# Side-chain recognition between a minibinder and a DOMON domain-containing protein

The target is a DOMON domain-containing protein from Dreissena polymorpha.

Target sequence: MLFFLYLLFMVSMTSSHDPTETFPHKATLDPNYHIFWKTNQSSITFEAHVAAHGYVGFGLTANASGAMYPGDVVMGYVSNGQSYFGDYHTDRHGQPIRDGSQDWTLLLATEDNEGTIMKFSRALHTRDKPDDIDINSGISHVIWSYSREDPIAPTNYTYHRALRGSMDLELVSGGGTPVGRALL

Starting minibinder sequence: RRRRVLVRTSDGTPQVVPDAEQFMIDLAQAARARGLRFEPVSVRKDGNRLTWNYTIDGEPQELLATELD

The predicted pose of the binder on its target:
Amino acid sequence: MLFFLYLLFMVSMTSSHDPTETFPHKATLDPNYHIFWKTNQSSITFEAHVAAHGYVGFGLTANASGAMYPGDVVMGYVSNGQSYFGDYHTDRHGQPIRDGSQDWTLLLATEDNEGTIMKFSRALHTRDKPDDIDINSGISHVIWSYSREDPIAPTNYTYHRALRGSMDLELVSGGGTPVGRALL
Amino acid sequence: RRRRVLVRTSDGTPQVVPDAEQFMIDLAQAARARGLRFEPVSVRKDGNRLTWNYTIDGEPQELLATELD
């Protein structure tokens, strides 16, 4: 009896919220959205931990106000053990548009009772300047989004109950202390 | 000392590498450097195996990684 209860307790205490590796940098974008990252000379790897079961969005905007346009974003979700992922630019209304962008690489996507983990990478500098945003030392304007429910169809990310926001972060050279939400 | 991962693409020769995620990153960057359109699609993990699906110029591709240790 006690051994059985101990096993159930140990199983219920297992968490999927630990990062898949030790990351030197992290930020809390939302109480339900933590982002971890690391860099090398040419690329940056992100791991998003989102306490929700819908889609996950992450990216950059060139707009210093944190507006969702112009943006270079990834969107993805996990449904029935299958992952869905794509890279997009945003239109003037913040809607993701498939284009010729080739910047993002998917590394991992899992979902459990506590939420979604998505790991992805991109080059720090891209060749398609009109549609993409370079990551330089100094302030990057990060944008994020998630929904509580998976999309009705793949690539349709226009959900009524989605949450979104932005944060200014030093992703390269000084990453580790977020600069975002600098109100004064 | 070094981790060993057997990786293979859909029609490529198998290789042993220390880091499958870095191999995937390098593969995507090499395709882009050659002017090819690389687009991620999905990833699946089954035990010690990872499977990435992506496209190169719209053609479906697969990278399979199996940890040897």
């Amino acid at each position: 009896m006690l051994f059985f209860l101990y096993l159930l307790f140990m199983v219920s205490m297992t968490s999927s919220h630990d990062p898949t590796e030790t990351f030197p940098h992290k930020a809390t974008l939302d109480p339900n959205y933590h982002i971890f990252w690391k860099t090398n000379q040419s690329s940056i790897t992100f791991e998003a931990h989102v306490a929700a079961h819908g889609y996950v969005g992450f990216g950059l905007t060139a707009n210093a106000s944190g507006a969702m346009y112009p943006g270079d974003v990834v969107m993805g979700y996990v449904s029935n053990g299958q992952s869905y992922f794509g890279d997009y630019h945003t239109d003037r209304h913040g809607q993701p548009i498939r284009d010729g962008s080739q910047d993002w690489t998917l590394l991992l996507a899992t979902e459990d009772n506590e939420g979604t983990i998505m790991k992805f990478s991109r080059a720090l500098h891209t060749r398609d300047k009109p549609d993409d945003i370079d990551i330089n030392s100094g302030i990057s304007h990060v944008i994020w989004s998630y929904s509580r429910e998976d999309p009705i169809a793949p690539t349709n990310y226009t959900y009524h109950r989605a949450l979104r926001g932005s944060m200014d972060l030093e992703l390269v050279s000084g990453g580790g202390t977020p600069v975002g939400r600098a109100l004064l | 000392r070094r981790r060993r991962v057997l990786v293979r693409t859909s029609d490529g020769t198998p290789q042993v590498v220390p880091d499958a995620e870095q191999f995937m990153i390098d593969l995507a960057q090499a395709a882009r450097a050659r002017g090819l359109r690389f687009e991620p699609v999905s990833v699946r993990k089954d035990g010690n195996r990872l499977t990435w699906n992506y496209t190169i110029d719209g053609e479906p591709q697969e990278l399979l990684a199996t940890e040897l240790d």

All structures here are computer models, and all binding effects are predicted by scoring their interfaces, not measured.

## Trial 1: L50R

L50R gives a predicted gain over the starting design. On the binder's fourth strand, leucine only grazes target L108, whereas arginine hydrogen-bonds to the backbone of target L107. A long polar side chain can reach a backbone group that leucine cannot bond with, which may explain the gain. Elsewhere, binder R37 bonds to the backbone of target G100 and binder K45 settles against target L108, while binder W52 loses its bond to target L107. This design becomes the running best.

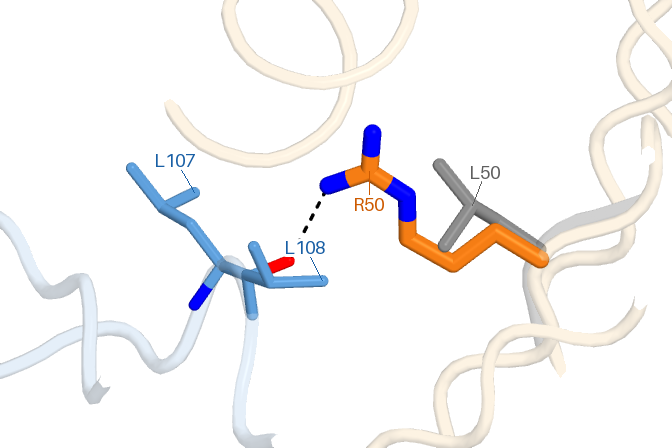
L50R beside target L107 and L108, with the old side chain gray, the new one orange and target residues blue. Only one of the repeated predictions is pictured each time, with dashes for its possible hydrogen bonds; only those that persist from model to model count as bonds in the text.

## Trial 2: Q22N + K45R

Q22N + K45R scores below the running best. In the first helix, the shorter asparagine gives up a marginal contact with target N40. On the third strand, arginine keeps the charge of K45 but little of its packing against target L108. Either change could be responsible, and neither is kept.

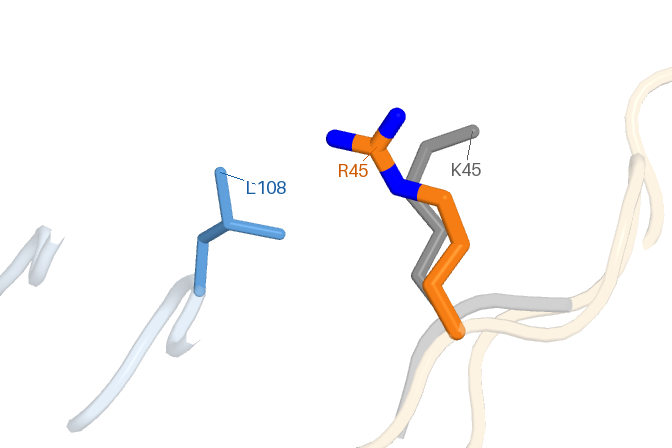
K45R beside target L108.

## Trial 3: V43I

V43I brings a large predicted loss. This third-strand valine lies against target L106, L107, L108 and A109, and its backbone bonds to target S83. Isoleucine preserves the bond but loses contact with L107 and A109. The site seems to fit valine too closely to accept an extra methylene, so valine stays.

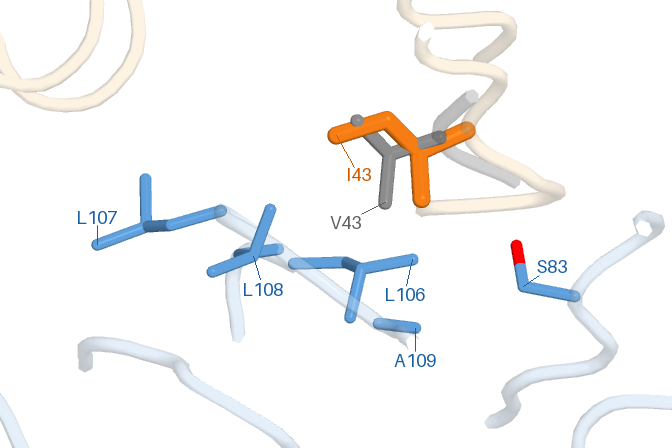
V43I with target S83 and L106 through A109.

## Trial 4: M24L + I25T

M24L + I25T is inferior to the running best by the score. Both original helix residues rest on target L107. Leucine moves to target T105, while threonine keeps the contact with target S121 and adds a hydrogen bond to it. New contacts form elsewhere, including binder Q22 with target N40, though binder K45 leaves target L108. The added bonds perhaps fail to repay the lost nonpolar cover over L107. The pair is discarded.

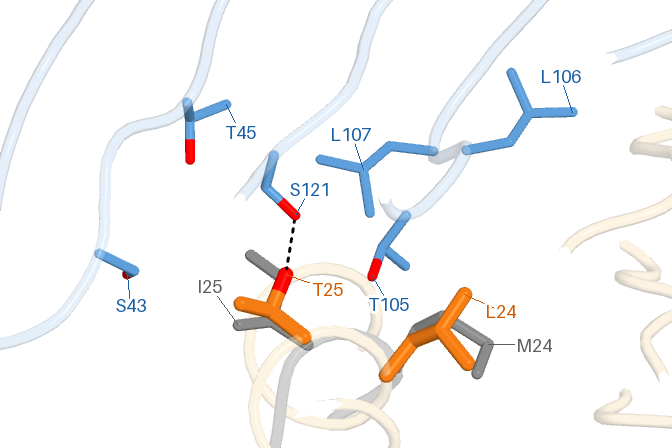
M24L + I25T near target T105, L107 and S121.

## Trial 5: M24F + P40A

M24F + P40A scores about level with the running best, which stands. Phenylalanine, like leucine before it, trades target L107 for T105. On the third strand, alanine exchanges proline's contact with target F85 for target T105 and L106, and its backbone bonds to target Q102. Binder W52 also recovers its bond to target L107. These changes may offset one another.

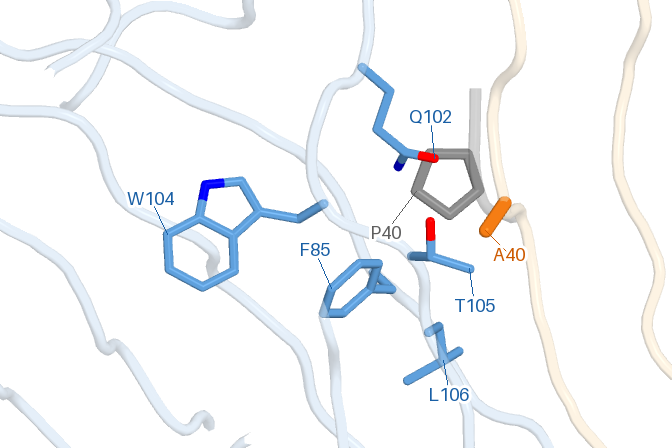
P40A near target F85, Q102, T105 and L106.

## Trial 6: R32Y

R32Y produces a predicted loss and is dropped. From the first helix, arginine hydrogen-bonds to target T105 and to the backbone of the target loop at Q102 and W104. Tyrosine merely leans on target D103. Arginine's guanidinium group can donate to several acceptors at once, a role the aromatic side chain appears unable to fill.

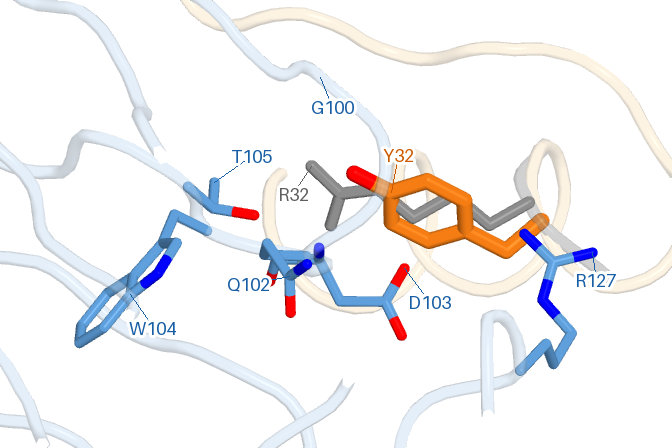
R32Y beside target Q102 through T105.

## Trial 7: Q22F + R32K + V41I

Q22F + R32K + V41I scores far below the running best. Lysine retains the bond to the target Q102 backbone but loses those to target W104 and T105, suggesting that positive charge alone cannot replace arginine. Binder F22 only brushes target K38. Binder I41 makes a backbone hydrogen bond with target F85, but binder V43 and K45 lose packing on target L107 and L108, respectively. The loss cannot be assigned to one substitution, and all are set aside.

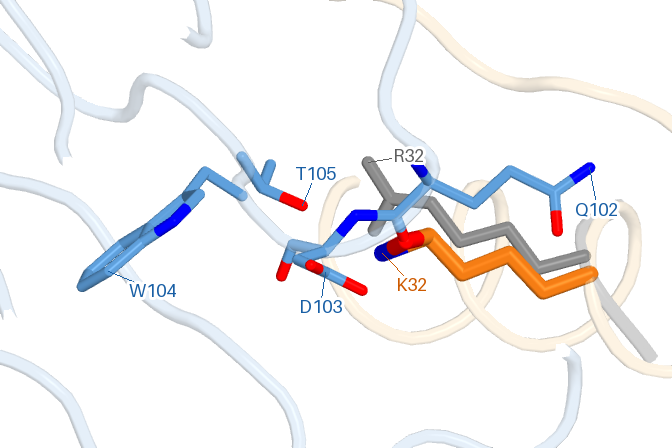
R32K with target Q102, D103, W104 and T105.

## Trial 8: R37H

R37H leaves the score essentially unchanged and is not adopted. Arginine in this binder loop touches target G100 and bonds to its backbone; histidine instead touches and bonds to target Q102. One polar contact with the target loop seems about as useful as the other.

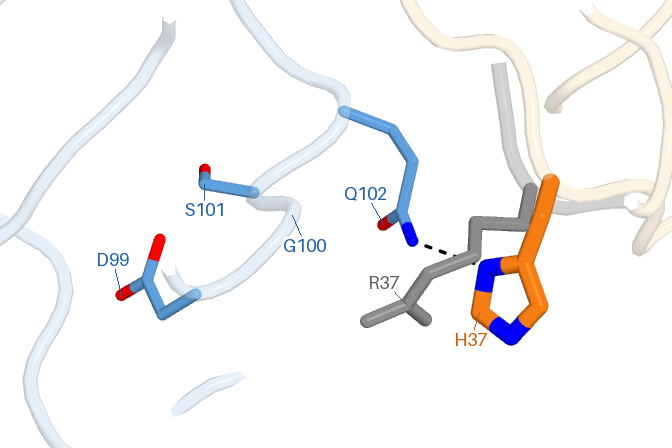
R37H near target G100 and Q102.

## Trial 9: I25S

I25S causes a large predicted loss, and the model cannot place the binder reliably. Isoleucine reaches from the helix onto target L107 and S121, whereas serine is small and polar. Together with the threonine variant, this suggests that the position needs nonpolar bulk. Isoleucine is retained.

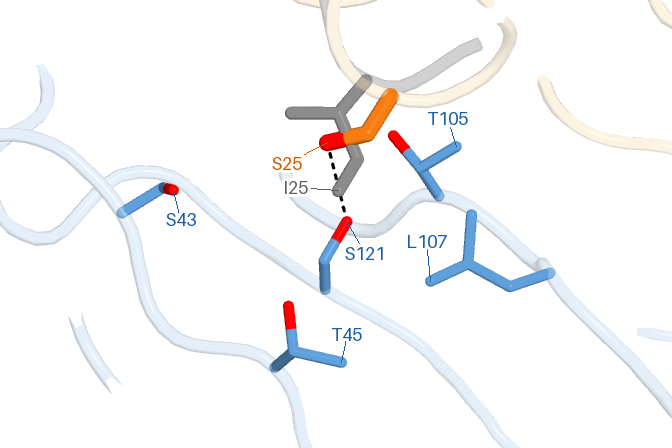
I25S near target T105, L107 and S121.

## Trial 10: V41E + N53F

V41E + N53F is superior by the score and becomes the running best. On the third strand, V41 only skims target S83, Y84 and F85, while E41 forms a backbone-to-backbone hydrogen bond with F85. That bond does not require glutamate, since it also appears with isoleucine and in the starting design. Position 53, on the fourth strand, has no stable target contact before or after.

Binder S42 now meets target S83, and binder R32 and W52 add bonds to the backbones of target D103 and L107, respectively. The binder may be better seated overall, but neither substitution can be credited alone.

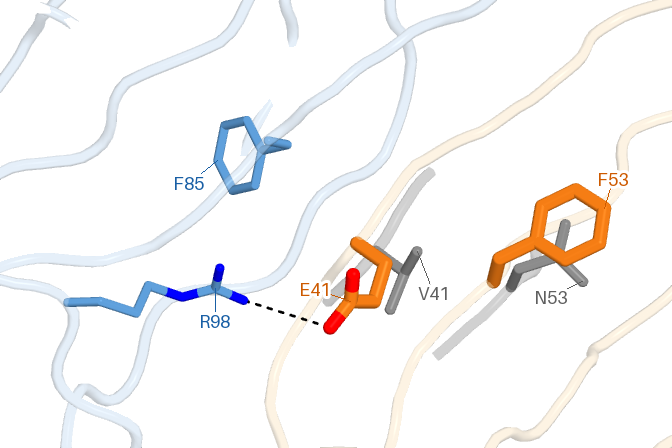
V41E + N53F with target F85 and R98.

## Trial 11: E39P + K45V + D69N

With E39P + K45V + D69N the predicted loss is large, and no dependable binding pose emerges. In the running best, third-strand E39 forms a salt bridge with target R98, K45 hardly reaches target L108, and terminal D69 has no lasting contact. Proline removes both the charge and a backbone NH, making it a plausible but unproven cause. None of these is kept.

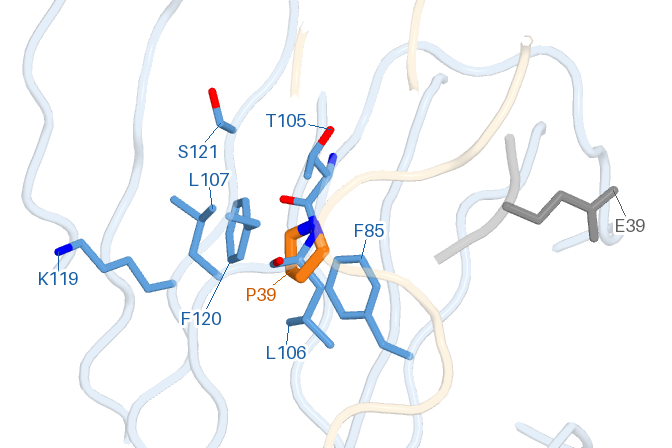
E39P laid onto the earlier design's pose, with target F85, T105 through L107, and K119 through S121.

## Trial 12: Q29E + A31R + P40S

Q29E + A31R + P40S scores above the running best and replaces it. Serine keeps proline's packing on target F85, extends it to target L106 and hydrogen-bonds to the L106 backbone. In the helix, E29 comes just within reach of target A123, and position 31 still makes no steady contact. Binder E39 gains contact with target Q102, while binder R32 loses its bond to target D103. A small hydroxyl-bearing residue beside the target strand offers the clearest explanation, although its contribution is not isolated.

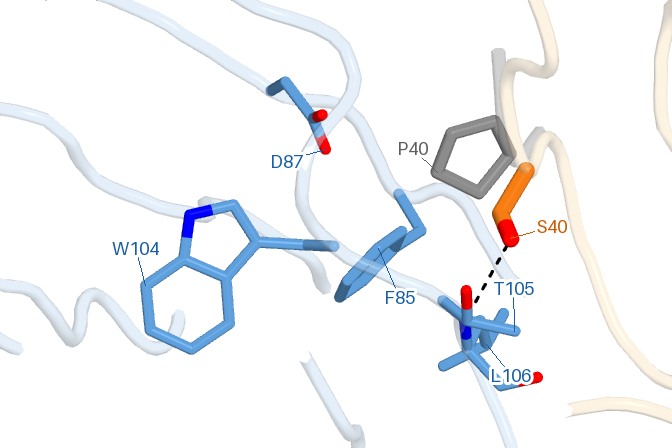
P40S near target F85, W104, T105 and L106.

## Trial 13: E21Q + E39D + V43T

E21Q + E39D + V43T is far inferior by the score, with the binder's placement left uncertain, and is rejected. Binder E21, in the helix, lies near the like-charged target E21 but also forms a salt bridge with target K119; glutamine removes the attraction along with any repulsion. Aspartate shortens the reach toward target R98, and threonine brings a hydroxyl to the nonpolar site at target L106 through A109. Any of these seemingly conservative changes could contribute.

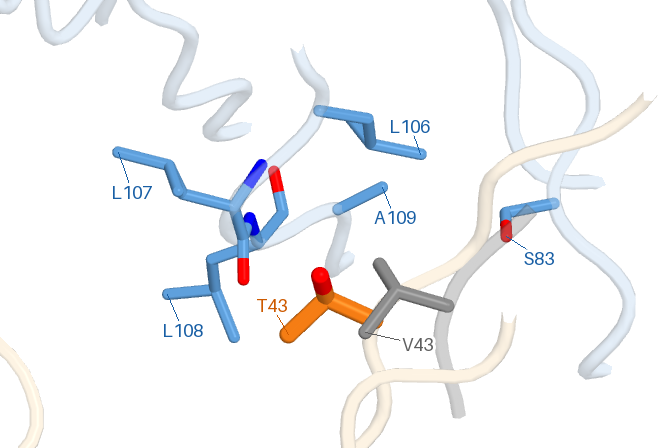
V43T laid onto the earlier design's pose, with target S83 and L106 through A109.

## Trial 14: A33W

A33W leads to a large predicted loss and leaves no trustworthy pose, so alanine remains. This helix residue makes only a glancing contact with target R127. Tryptophan may crowd that loop or disturb neighboring binder R32, but the contacts do not establish the cause.

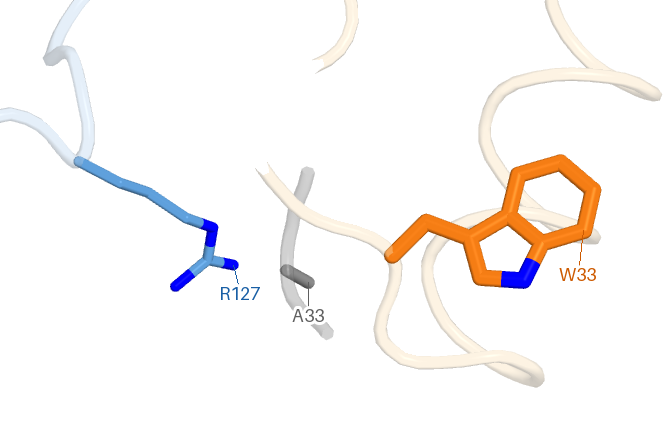
A33W laid onto the earlier design's pose, beside target R127.

## Trial 15: R37A + S40L

R37A + S40L scores far below the running best and is not carried forward. Alanine loses the binder loop's contact with target Q102. Leucine gives up serine's packing on target F85 and its bond to the target L106 backbone, instead lying against target T105 and L106 with a backbone bond to Q102. Binder M24, A28 and E39 also lose contacts. Alanine at position 40 shifts similarly in trial 5 without a net loss, so leucine's bulk or the missing arginine may matter here.

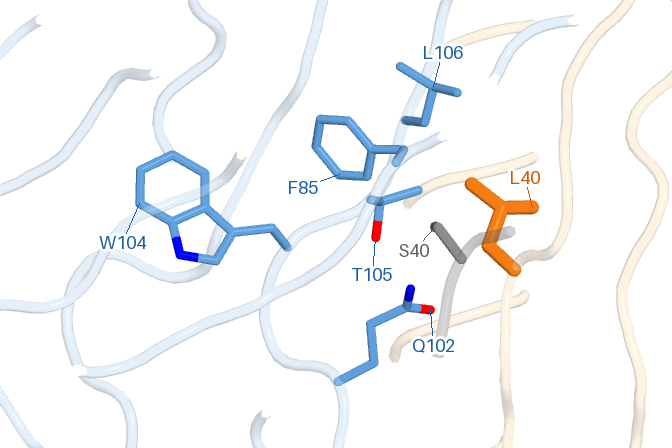
S40L near target F85, Q102, T105 and L106.

## What the target wants from a binder

The best design is that of trial 12, carrying Q29E + A31R + P40S + V41E + L50R + N53F. It scores far above the starting design, and its interface is modelled with confidence.

Final sequence: RRRRVLVRTSDGTPQVVPDAEQFMIDLAEARRARGLRFESESVRKDGNRRTWFYTIDGEPQELLATELD

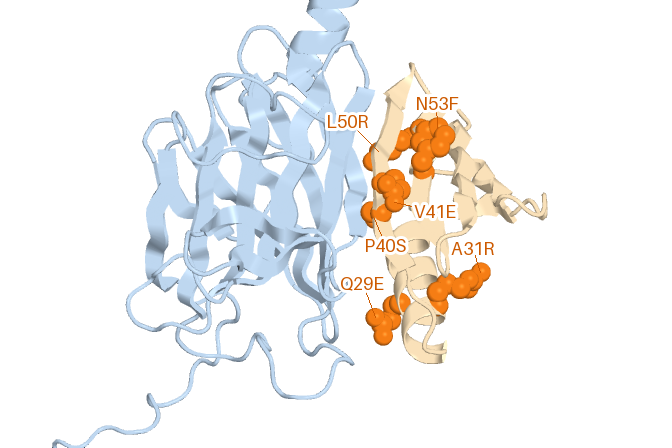
The final complex, with the target pale blue, the binder pale orange and side chains that differ from the start as orange spheres.

The predictions favor close nonpolar packing along the target strand from T105 to A109. Binder M24, I25 and W52 cover target L107, binder A28 meets target T105, and binder V43 spans target L106 through A109. Single substitutions support nonpolar bulk at position 25 and the compact shape of valine at 43.

Hydrogen bonds to the target backbone complement this packing. Arginine is favored at binder position 32, reaching target Q102 and W104, and at 50, reaching target L107. Binder W52 and S40 bond to the same target strand, while the backbone of binder E41 pairs with target F85. Glutamates at binder positions 21 and 39 meet target K119 and R98, although neither salt bridge is tested alone. Position 37 tolerates arginine or histidine in the one direct comparison.

The predictions argue against serine at binder position 25, tyrosine at 32, tryptophan at 33 and isoleucine at 43. Combined substitutions also suggest caution with threonine at 25 or 43, lysine at 32, proline or aspartate at 39, and leucine at 40.